# Minibinder variants against bacterial 7-methyl-GTP pyrophosphatase

The target is a bacterial 7-methyl-GTP pyrophosphatase, possibly a single domain of the full protein. Its site spans helices, a short stretch of strand and several loops, and presents a mixture of charged and nonpolar side chains.

Target sequence: MPQKQLILASTSKYRQELLSRLAYSYSAQAPLVDEEKEKDPSLAPQALAEKLADLKAASLKAADKVVIGGDQLVSFEGRIIGKAHTPERAIEQLMSMQGKTHDLITAICVYDGDKKIAYTDITRMHMKKMTRAQIERYVQLDNPIDCAGSYKIEKHGIMLFDKIESQDFTAIQGLPLIELGKILENANL

The binder is a three-helix minibinder of 65 residues, starting from this sequence: GREEIFARLRVYVYNLGKRRGGNEKQLKEAIEIYTEYQKELGDKTYEEYLEKATDFVKEYIRVNR

Co-folded model of the target and the binder:
Amino acid sequence: MPQKQLILASTSKYRQELLSRLAYSYSAQAPLVDEEKEKDPSLAPQALAEKLADLKAASLKAADKVVIGGDQLVSFEGRIIGKAHTPERAIEQLMSMQGKTHDLITAICVYDGDKKIAYTDITRMHMKKMTRAQIERYVQLDNPIDCAGSYKIEKHGIMLFDKIESQDFTAIQGLPLIELGKILENANL
Amino acid sequence: GREEIFARLRVYVYNLGKRRGGNEKQLKEAIEIYTEYQKELGDKTYEEYLEKATDFVKEYIRVNR
């Protein structure tokens, strides 16, 4: 059977680095999705992440392609937690979550031609109880103002957690490579 | 200068937010936050500042639905 082209429907450098660990040749292309127009305030965070992953992958699907779309959200007490954009707002965001549990939702959707395969990883993030002073010191270390949830797990962010319940640590980083690898082994690549 | 670029990008953020359906309350809040965010970005090229401004508007609208 003819070999299909593998497309990552993402411009994220983090997702590109992750996909490269699976040793497939691929190209990265921007998805043809206006995410702002596709947001639906009635959707729970998981459903929204899954919808966006699907739309991104579908926007580039073709008969001769295998297309990967993804989306990742931080969900806390039923709300999406976004980027803080300033150190003060990062401190407040971490103060609201300290000593509590939030979900990191990583959805992927793969189109092998018209065949859709979807998978969602949910990682449960158990934060330590922390004082404001401890959180301020962390924010000084990592300056996590462009990270949803205000931490960089790959830098010093591991210091913030009592426990991380994960089936696949690469999902935390942006793509669930264990399951993605299984999906791609079954595709005509 | 840098302050001129920052002023242009604040106008850009306002206009893009309005085109993407932000109401006046959301746009005022966005500009307040974005103004502080610019100060945190450090030295960047104009293109990098523009990318950060665009990403800010998209993220702000997505999260504050």

At the outset, binder helix 1 reaches target Asp34 and Glu36, while helix 2 lies against target His85, Pro87, Arg89, Ile145 and Asp146. Helix 3 and the tail run from target Asp146 and the Gly82 to His85 loop, past target Asp71 and Leu73, to the segment between target Glu35 and Leu43.

Every structure here, and every verdict on whether a swap helps or hurts binding, is computed rather than measured. Each trial makes one swap in the template, meaning the best design so far, and is compared with it.

## Trial 1: isoleucine 31 to methionine

Binder Ile31, in helix 2, has no steady contact with the target. With methionine there, the predicted strength of binding shrinks sharply, and the starting design remains the template. The variant cannot be placed reliably on the target. Contacts do not explain this, though isoleucine may support the binder's own fold.

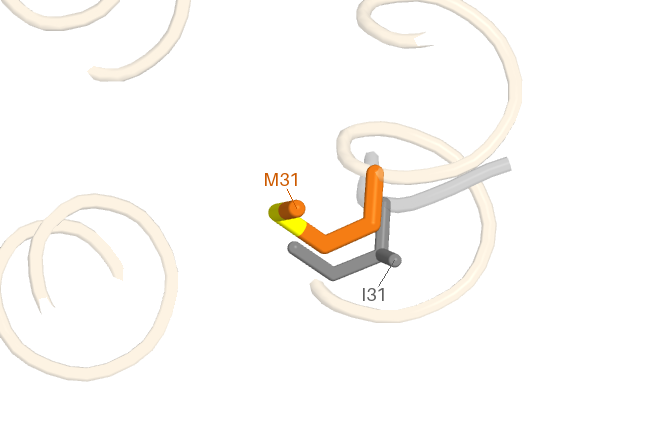
Isoleucine 31 to methionine on the template's pose, with the old side chain gray and the new one orange; target residues, blue in these close-ups, are too distant to appear. Dashes in these pictures mark polar contacts in a single prediction; the discussion ignores those that don't recur across predictions.

## Trial 2: glutamate 40 to valine

Binder Glu40, in helix 2, rests against target Pro87 and Ile145. Modelled binding is severely impaired by valine, so the swap is dropped. No dependable docking emerges. A short, branched side chain may fail to reach those residues, and valine also suits helices less well.

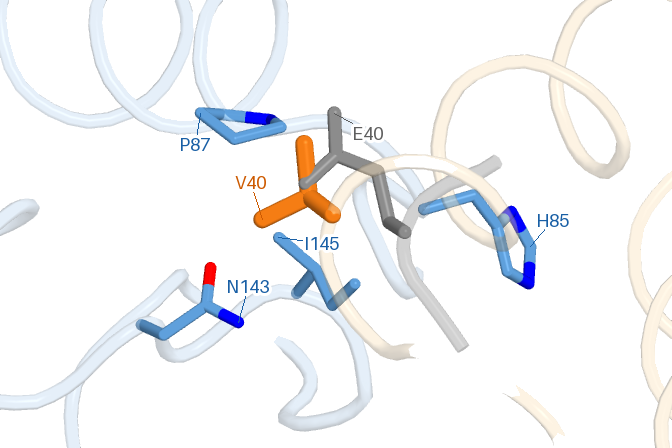
Glutamate 40 to valine on the template's pose, with target His85, Pro87, Asn143 and Ile145.

## Trial 3: threonine 45 to proline

Binder Thr45 lies in the loop between helices 2 and 3, without a regular target partner. With proline in place, the binder is predicted to underperform the template by a wide margin, and threonine stays. The bound arrangement becomes uncertain, perhaps because proline restricts a turn that positions both helices.

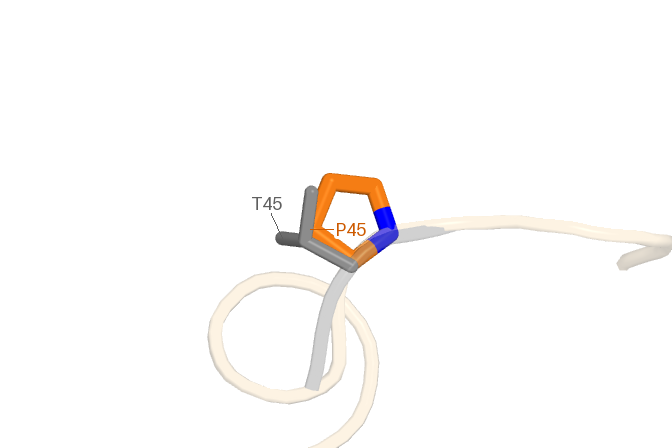
Threonine 45 to proline on the template's pose, with no target residue near enough to draw.

## Trial 4: glutamate 59 to tyrosine

Binder Glu59, in helix 3, leans on target Lys83 and hydrogen bonds to its backbone. With tyrosine installed, the binder is expected to prove far inferior, and the template is unchanged. The model finds no convincing placement. The ring probably fits poorly where a carboxylate meets the target's backbone.

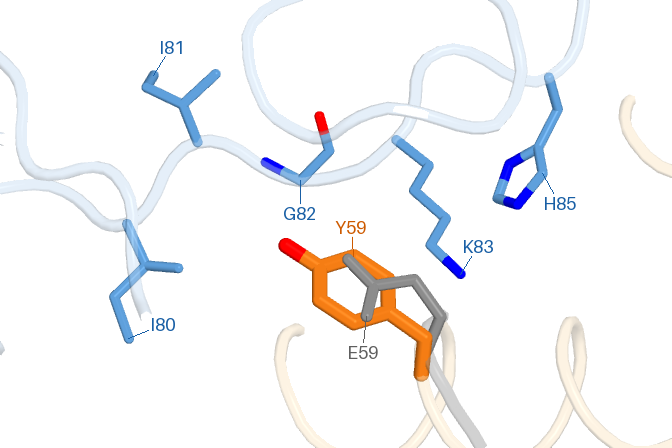
Glutamate 59 to tyrosine on the template's pose, with target Ile80, Ile81, Gly82, Lys83 and His85.

## Trial 5: glutamate 40 to tyrosine

Tyrosine replaces binder Glu40, which touches target Pro87 and Ile145. Computed binding goes up, and this variant becomes the template.

Tyr40 keeps both contacts and adds target Thr86. Elsewhere, binder Ile61 leaves target Lys39, binder Val63 leaves target Gly82, and binder Arg62 loses its salt bridge to target Glu35. Broader coverage by the ring plausibly outweighs these losses. Reach would also explain the order here: tyrosine, then glutamate, then valine.

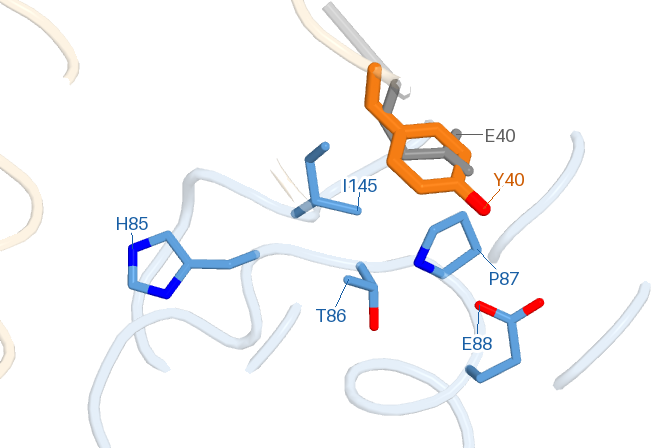
Glutamate 40 to tyrosine, with target His85, Thr86, Pro87, Glu88 and Ile145.

## Trial 6: glutamate 59 to tryptophan

Binder Glu59 still contacts target Lys83 and bonds to its backbone. For the tryptophan variant, predicted binding strength falls steeply, and the swap is discarded. No trustworthy complex results. Like tyrosine, tryptophan removes the carboxylate and adds bulk, which this loop seems to accommodate badly.

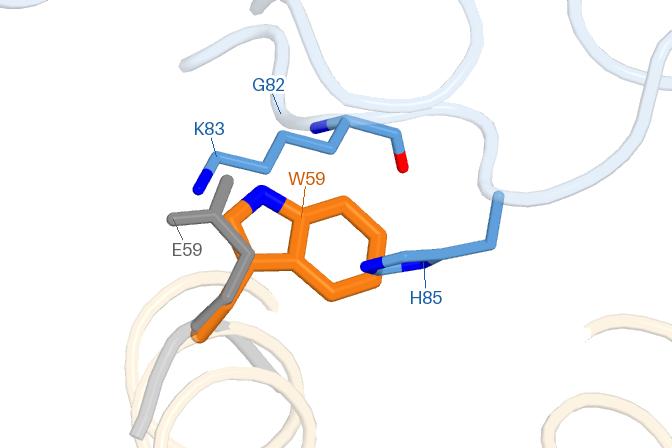
Glutamate 59 to tryptophan on the template's pose, with target Gly82, Lys83 and His85.

## Trial 7: arginine 62 to asparagine

Binder Arg62, in helix 3, engages the target's strand through a salt bridge to Asp71, a hydrogen bond to the Gln72 backbone and packing against Leu73. Binding with asparagine is predicted to be greatly impaired, so arginine stays.

Asn62 holds no lasting contact, and the binder shifts. Binder Arg65 loses its hydrogen bonds to the backbone of target Asp40, Pro41 and Leu43, while binder Glu36 meets target Thr86 and nears the similarly charged target Glu88. Arginine's length and charge appear to anchor this end of the binder.

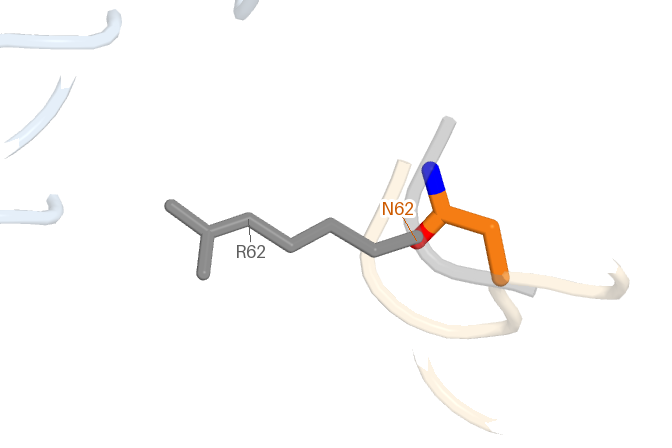
Arginine 62 to asparagine, with the template overlaid on the variant's pose and no target residue near enough to draw.

## Trial 8: glutamate 59 to aspartate

This swap shortens binder Glu59, the partner of target Lys83, by one carbon. With aspartate in place, the binder far outperforms the template in the prediction and takes over that role.

Asp59 keeps the backbone hydrogen bond and now nestles against target Gly82 and His85 as well as Lys83. Binder Arg62 trades target Leu73 for Ile80 and regains its salt bridge to target Glu35, although it approaches the positive target Lys56. The shorter acid likely lets the helix sit more snugly against the loop.

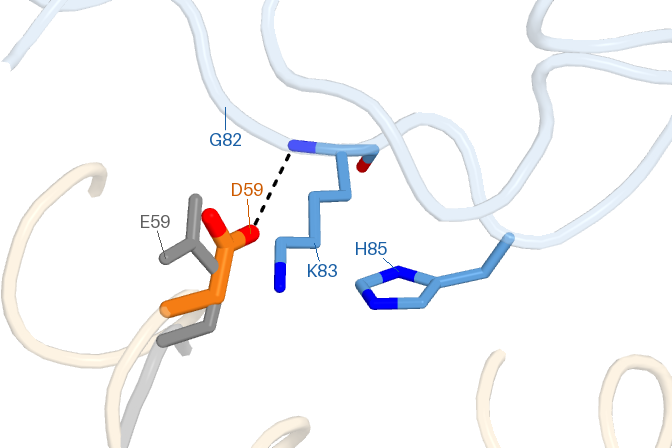
Glutamate 59 to aspartate, with target Gly82, Lys83 and His85.

## Trial 9: glycine 22 to leucine

Binder Gly22, in the loop after helix 1, makes no consistent target contact. With leucine installed, the design is expected to be a superior binder, and the swap joins Tyr40 and Asp59 in the template.

Leu22 has no steady partner either, and binder Arg65 loses a contact with target Ile80. The contacts do not explain the gain; replacing a flexible glycine may steady the loop.

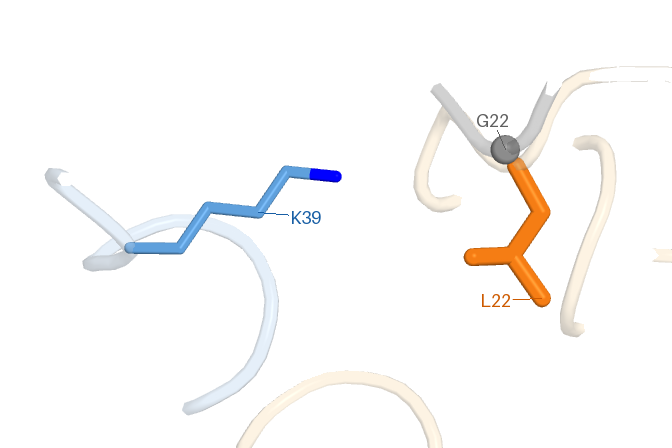
Glycine 22 to leucine, with target Lys39.

## Trial 10: phenylalanine 56 to histidine

Binder Phe56, in helix 3, lies against target His85. Histidine sends computed binding far below the template's and is not kept. His56 still touches target His85 and adds a hydrogen bond to it, but binder Asp59 loses its packing there. The new bond apparently cannot replace the cover of a larger, nonpolar ring.

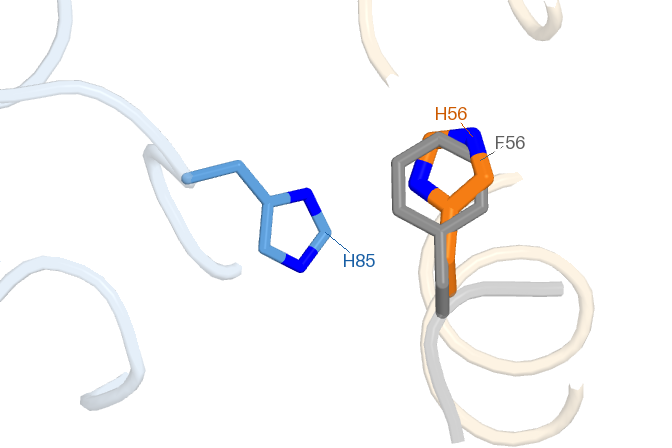
Phenylalanine 56 to histidine, with target His85.

## Trial 11: tyrosine 37 to glutamine

Binder Tyr37, in helix 2, contacts target His85, Ile145 and Asp146 and hydrogen bonds to the last. For the glutamine variant, modelled binding weakens, so tyrosine remains.

Gln37 touches and hydrogen bonds to target His85 alone. That histidine also gains packing from binder Ile33 and a hydrogen bond from binder Asp59. These additions seem worth less than a ring that spans two target loops.

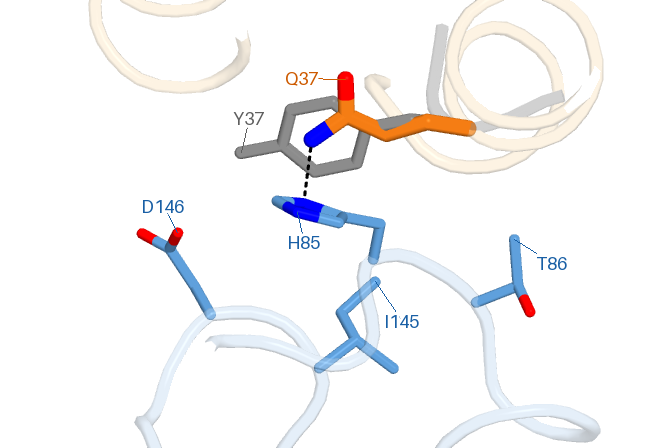
Tyrosine 37 to glutamine, with target His85, Thr86, Ile145 and Asp146.

## Trial 12: arginine 20 to asparagine

Binder Arg20, in helix 1, forms salt bridges with target Asp34 and Glu36, touches target Glu36 and Lys37, and bonds through its own backbone to target Lys39. Predicted binding is essentially preserved with asparagine, and the template keeps arginine.

Asn20 retains the backbone bond and the packing against target Glu36. Both salt bridges vanish, as does the bond from binder Arg62 to target Gln72. Those bridges may add little net benefit, as is common for charge pairs exposed to water.

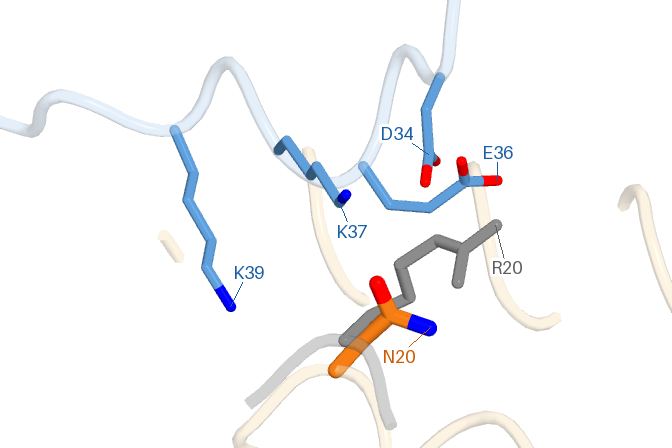
Arginine 20 to asparagine, with target Asp34, Glu36, Lys37 and Lys39.

## Trial 13: valine 11 to aspartate

Binder Val11, in helix 1, has no stable target contact. With aspartate in place, the binder is predicted to roughly match the template, which stays as it is. Asp11 likewise finds no partner, while binder Arg65 picks up target Ile80. The position is perhaps exposed enough to tolerate a charge.

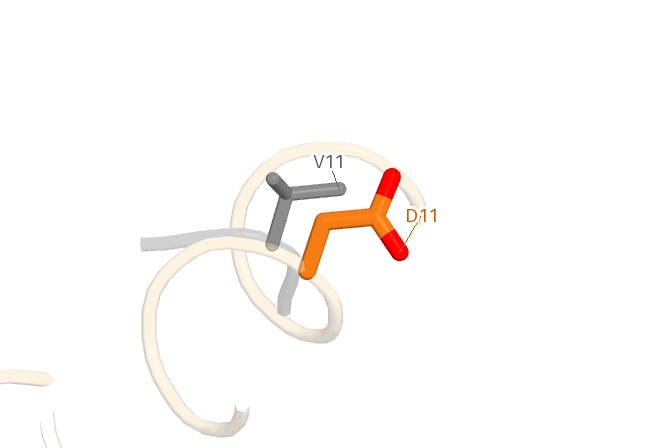
Valine 11 to aspartate, with no target residue near enough to draw.

## Trial 14: aspartate 59 to leucine

Binder Asp59 fits against target Gly82, Lys83 and His85 and bonds to the Lys83 backbone. With leucine installed, a much inferior binder is expected, and aspartate stays. The variant has no well-defined position on the target. Leucine resembles aspartate in shape but its side chain cannot hydrogen bond, suggesting that modest size alone is insufficient.

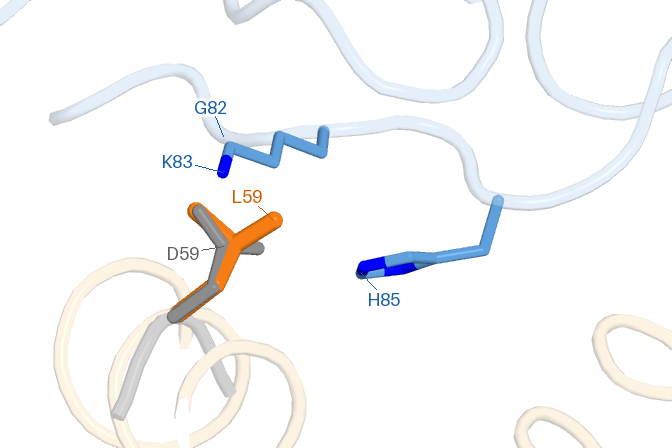
Aspartate 59 to leucine on the template's pose, with target Gly82, Lys83 and His85.

## Trial 15: valine 63 to tryptophan

Binder Val63, in helix 3, only grazes target Ile80, Ile81 and Gly82. Tryptophan takes computed binding sharply down and is set aside.

Trp63 presses against target Ile81 and Gly82, but binder Tyr40 loses target Thr86 and binder Asp59 loses target Gly82. Binder Arg62 moves away from target Lys56, while another like-charge pair forms between binder Glu36 and target Glu88. The bulky ring may lever better contacts apart.

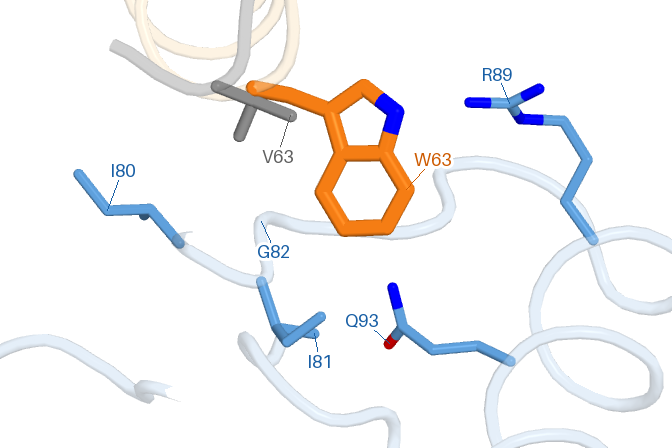
Valine 63 to tryptophan, with target Ile80, Ile81, Gly82, Arg89 and Gln93.

## Trial 16: lysine 58 to arginine

Binder Lys58, in helix 3, rests on target Glu36. For the arginine variant, predicted binding strength persists at about the same level, and lysine is retained.

Arg58 just brushes target Glu38. Binder Arg20 moves its packing and salt bridge from target Glu36 to Glu35, binder Ile61 loses target Glu36, and binder Asp55 gains a salt bridge to target Lys83. The gains and losses probably cancel.

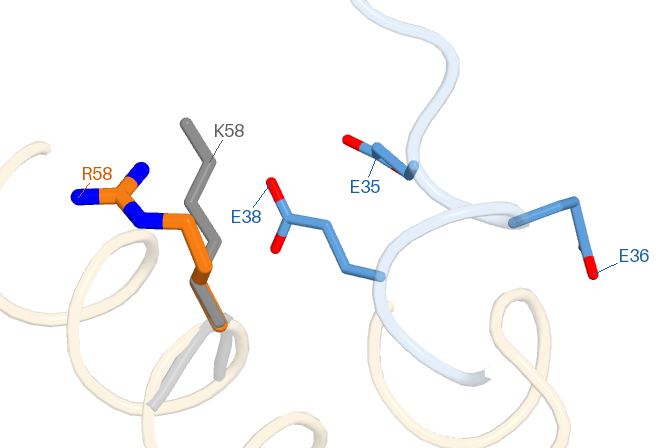
Lysine 58 to arginine, with target Glu35, Glu36 and Glu38.

## Trial 17: glutamate 24 to lysine

Binder Glu24, in helix 2, has no persistent target contact. Modelled binding is largely preserved with lysine, and the template is unchanged. Lys24 also lacks a partner, which likely explains why reversing the charge matters so little.

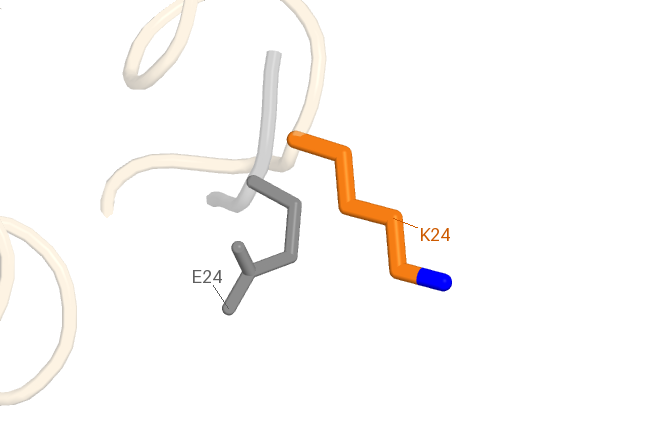
Glutamate 24 to lysine, with no target residue near enough to draw.

## The resulting design

The best design carries three swaps: glycine 22 to leucine, glutamate 40 to tyrosine and glutamate 59 to aspartate. It is predicted to bind far better than the start, and its interface is modelled with confidence.

Final sequence: GREEIFARLRVYVYNLGKRRGLNEKQLKEAIEIYTEYQKYLGDKTYEEYLEKATDFVKDYIRVNR

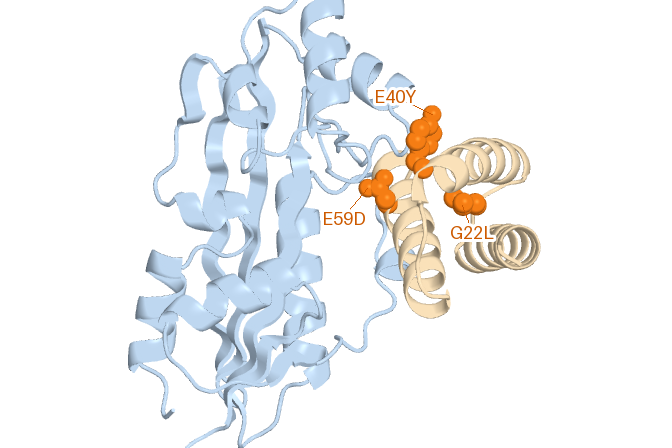
The whole final complex, with the target pale blue, the binder pale orange, and binder Leu22, Tyr40 and Asp59 as orange spheres.

## What this target wants from a binder

The predictions favor a close fit around the target loop from Gly82 to Pro87. Binder position 59 does best with a short acid that bonds to the target Lys83 backbone: aspartate leads glutamate, while leucine, tyrosine and tryptophan fare very poorly. Aromatic side chains are preferred nearby, with binder Phe56 on target His85, binder Tyr37 linking that histidine to target Ile145 and Asp146, and binder Tyr40 covering target Thr86, Pro87 and Ile145.

The predictions also favor a long, positive side chain at binder position 62, reaching target Glu35 and Asp71, along with compact valine at binder position 63 and leucine over glycine at 22. Binder Ile33, Lys52, Ile61 and Arg65 contact the target too, but their importance is untested. Binder positions 11, 20, 24 and 58 each tolerate the one alternative tried.

The changes to avoid, on this computed evidence, are smaller polar replacements at binder positions 37, 56 and 62, valine at 40, loss of the acid at 59 and great bulk at 63. Methionine at 31 and proline at 45 are also strongly disfavored, although the residues they replace make no steady target contact. An added hydrogen bond or packing contact is worth judging by what it costs the rest of the interface.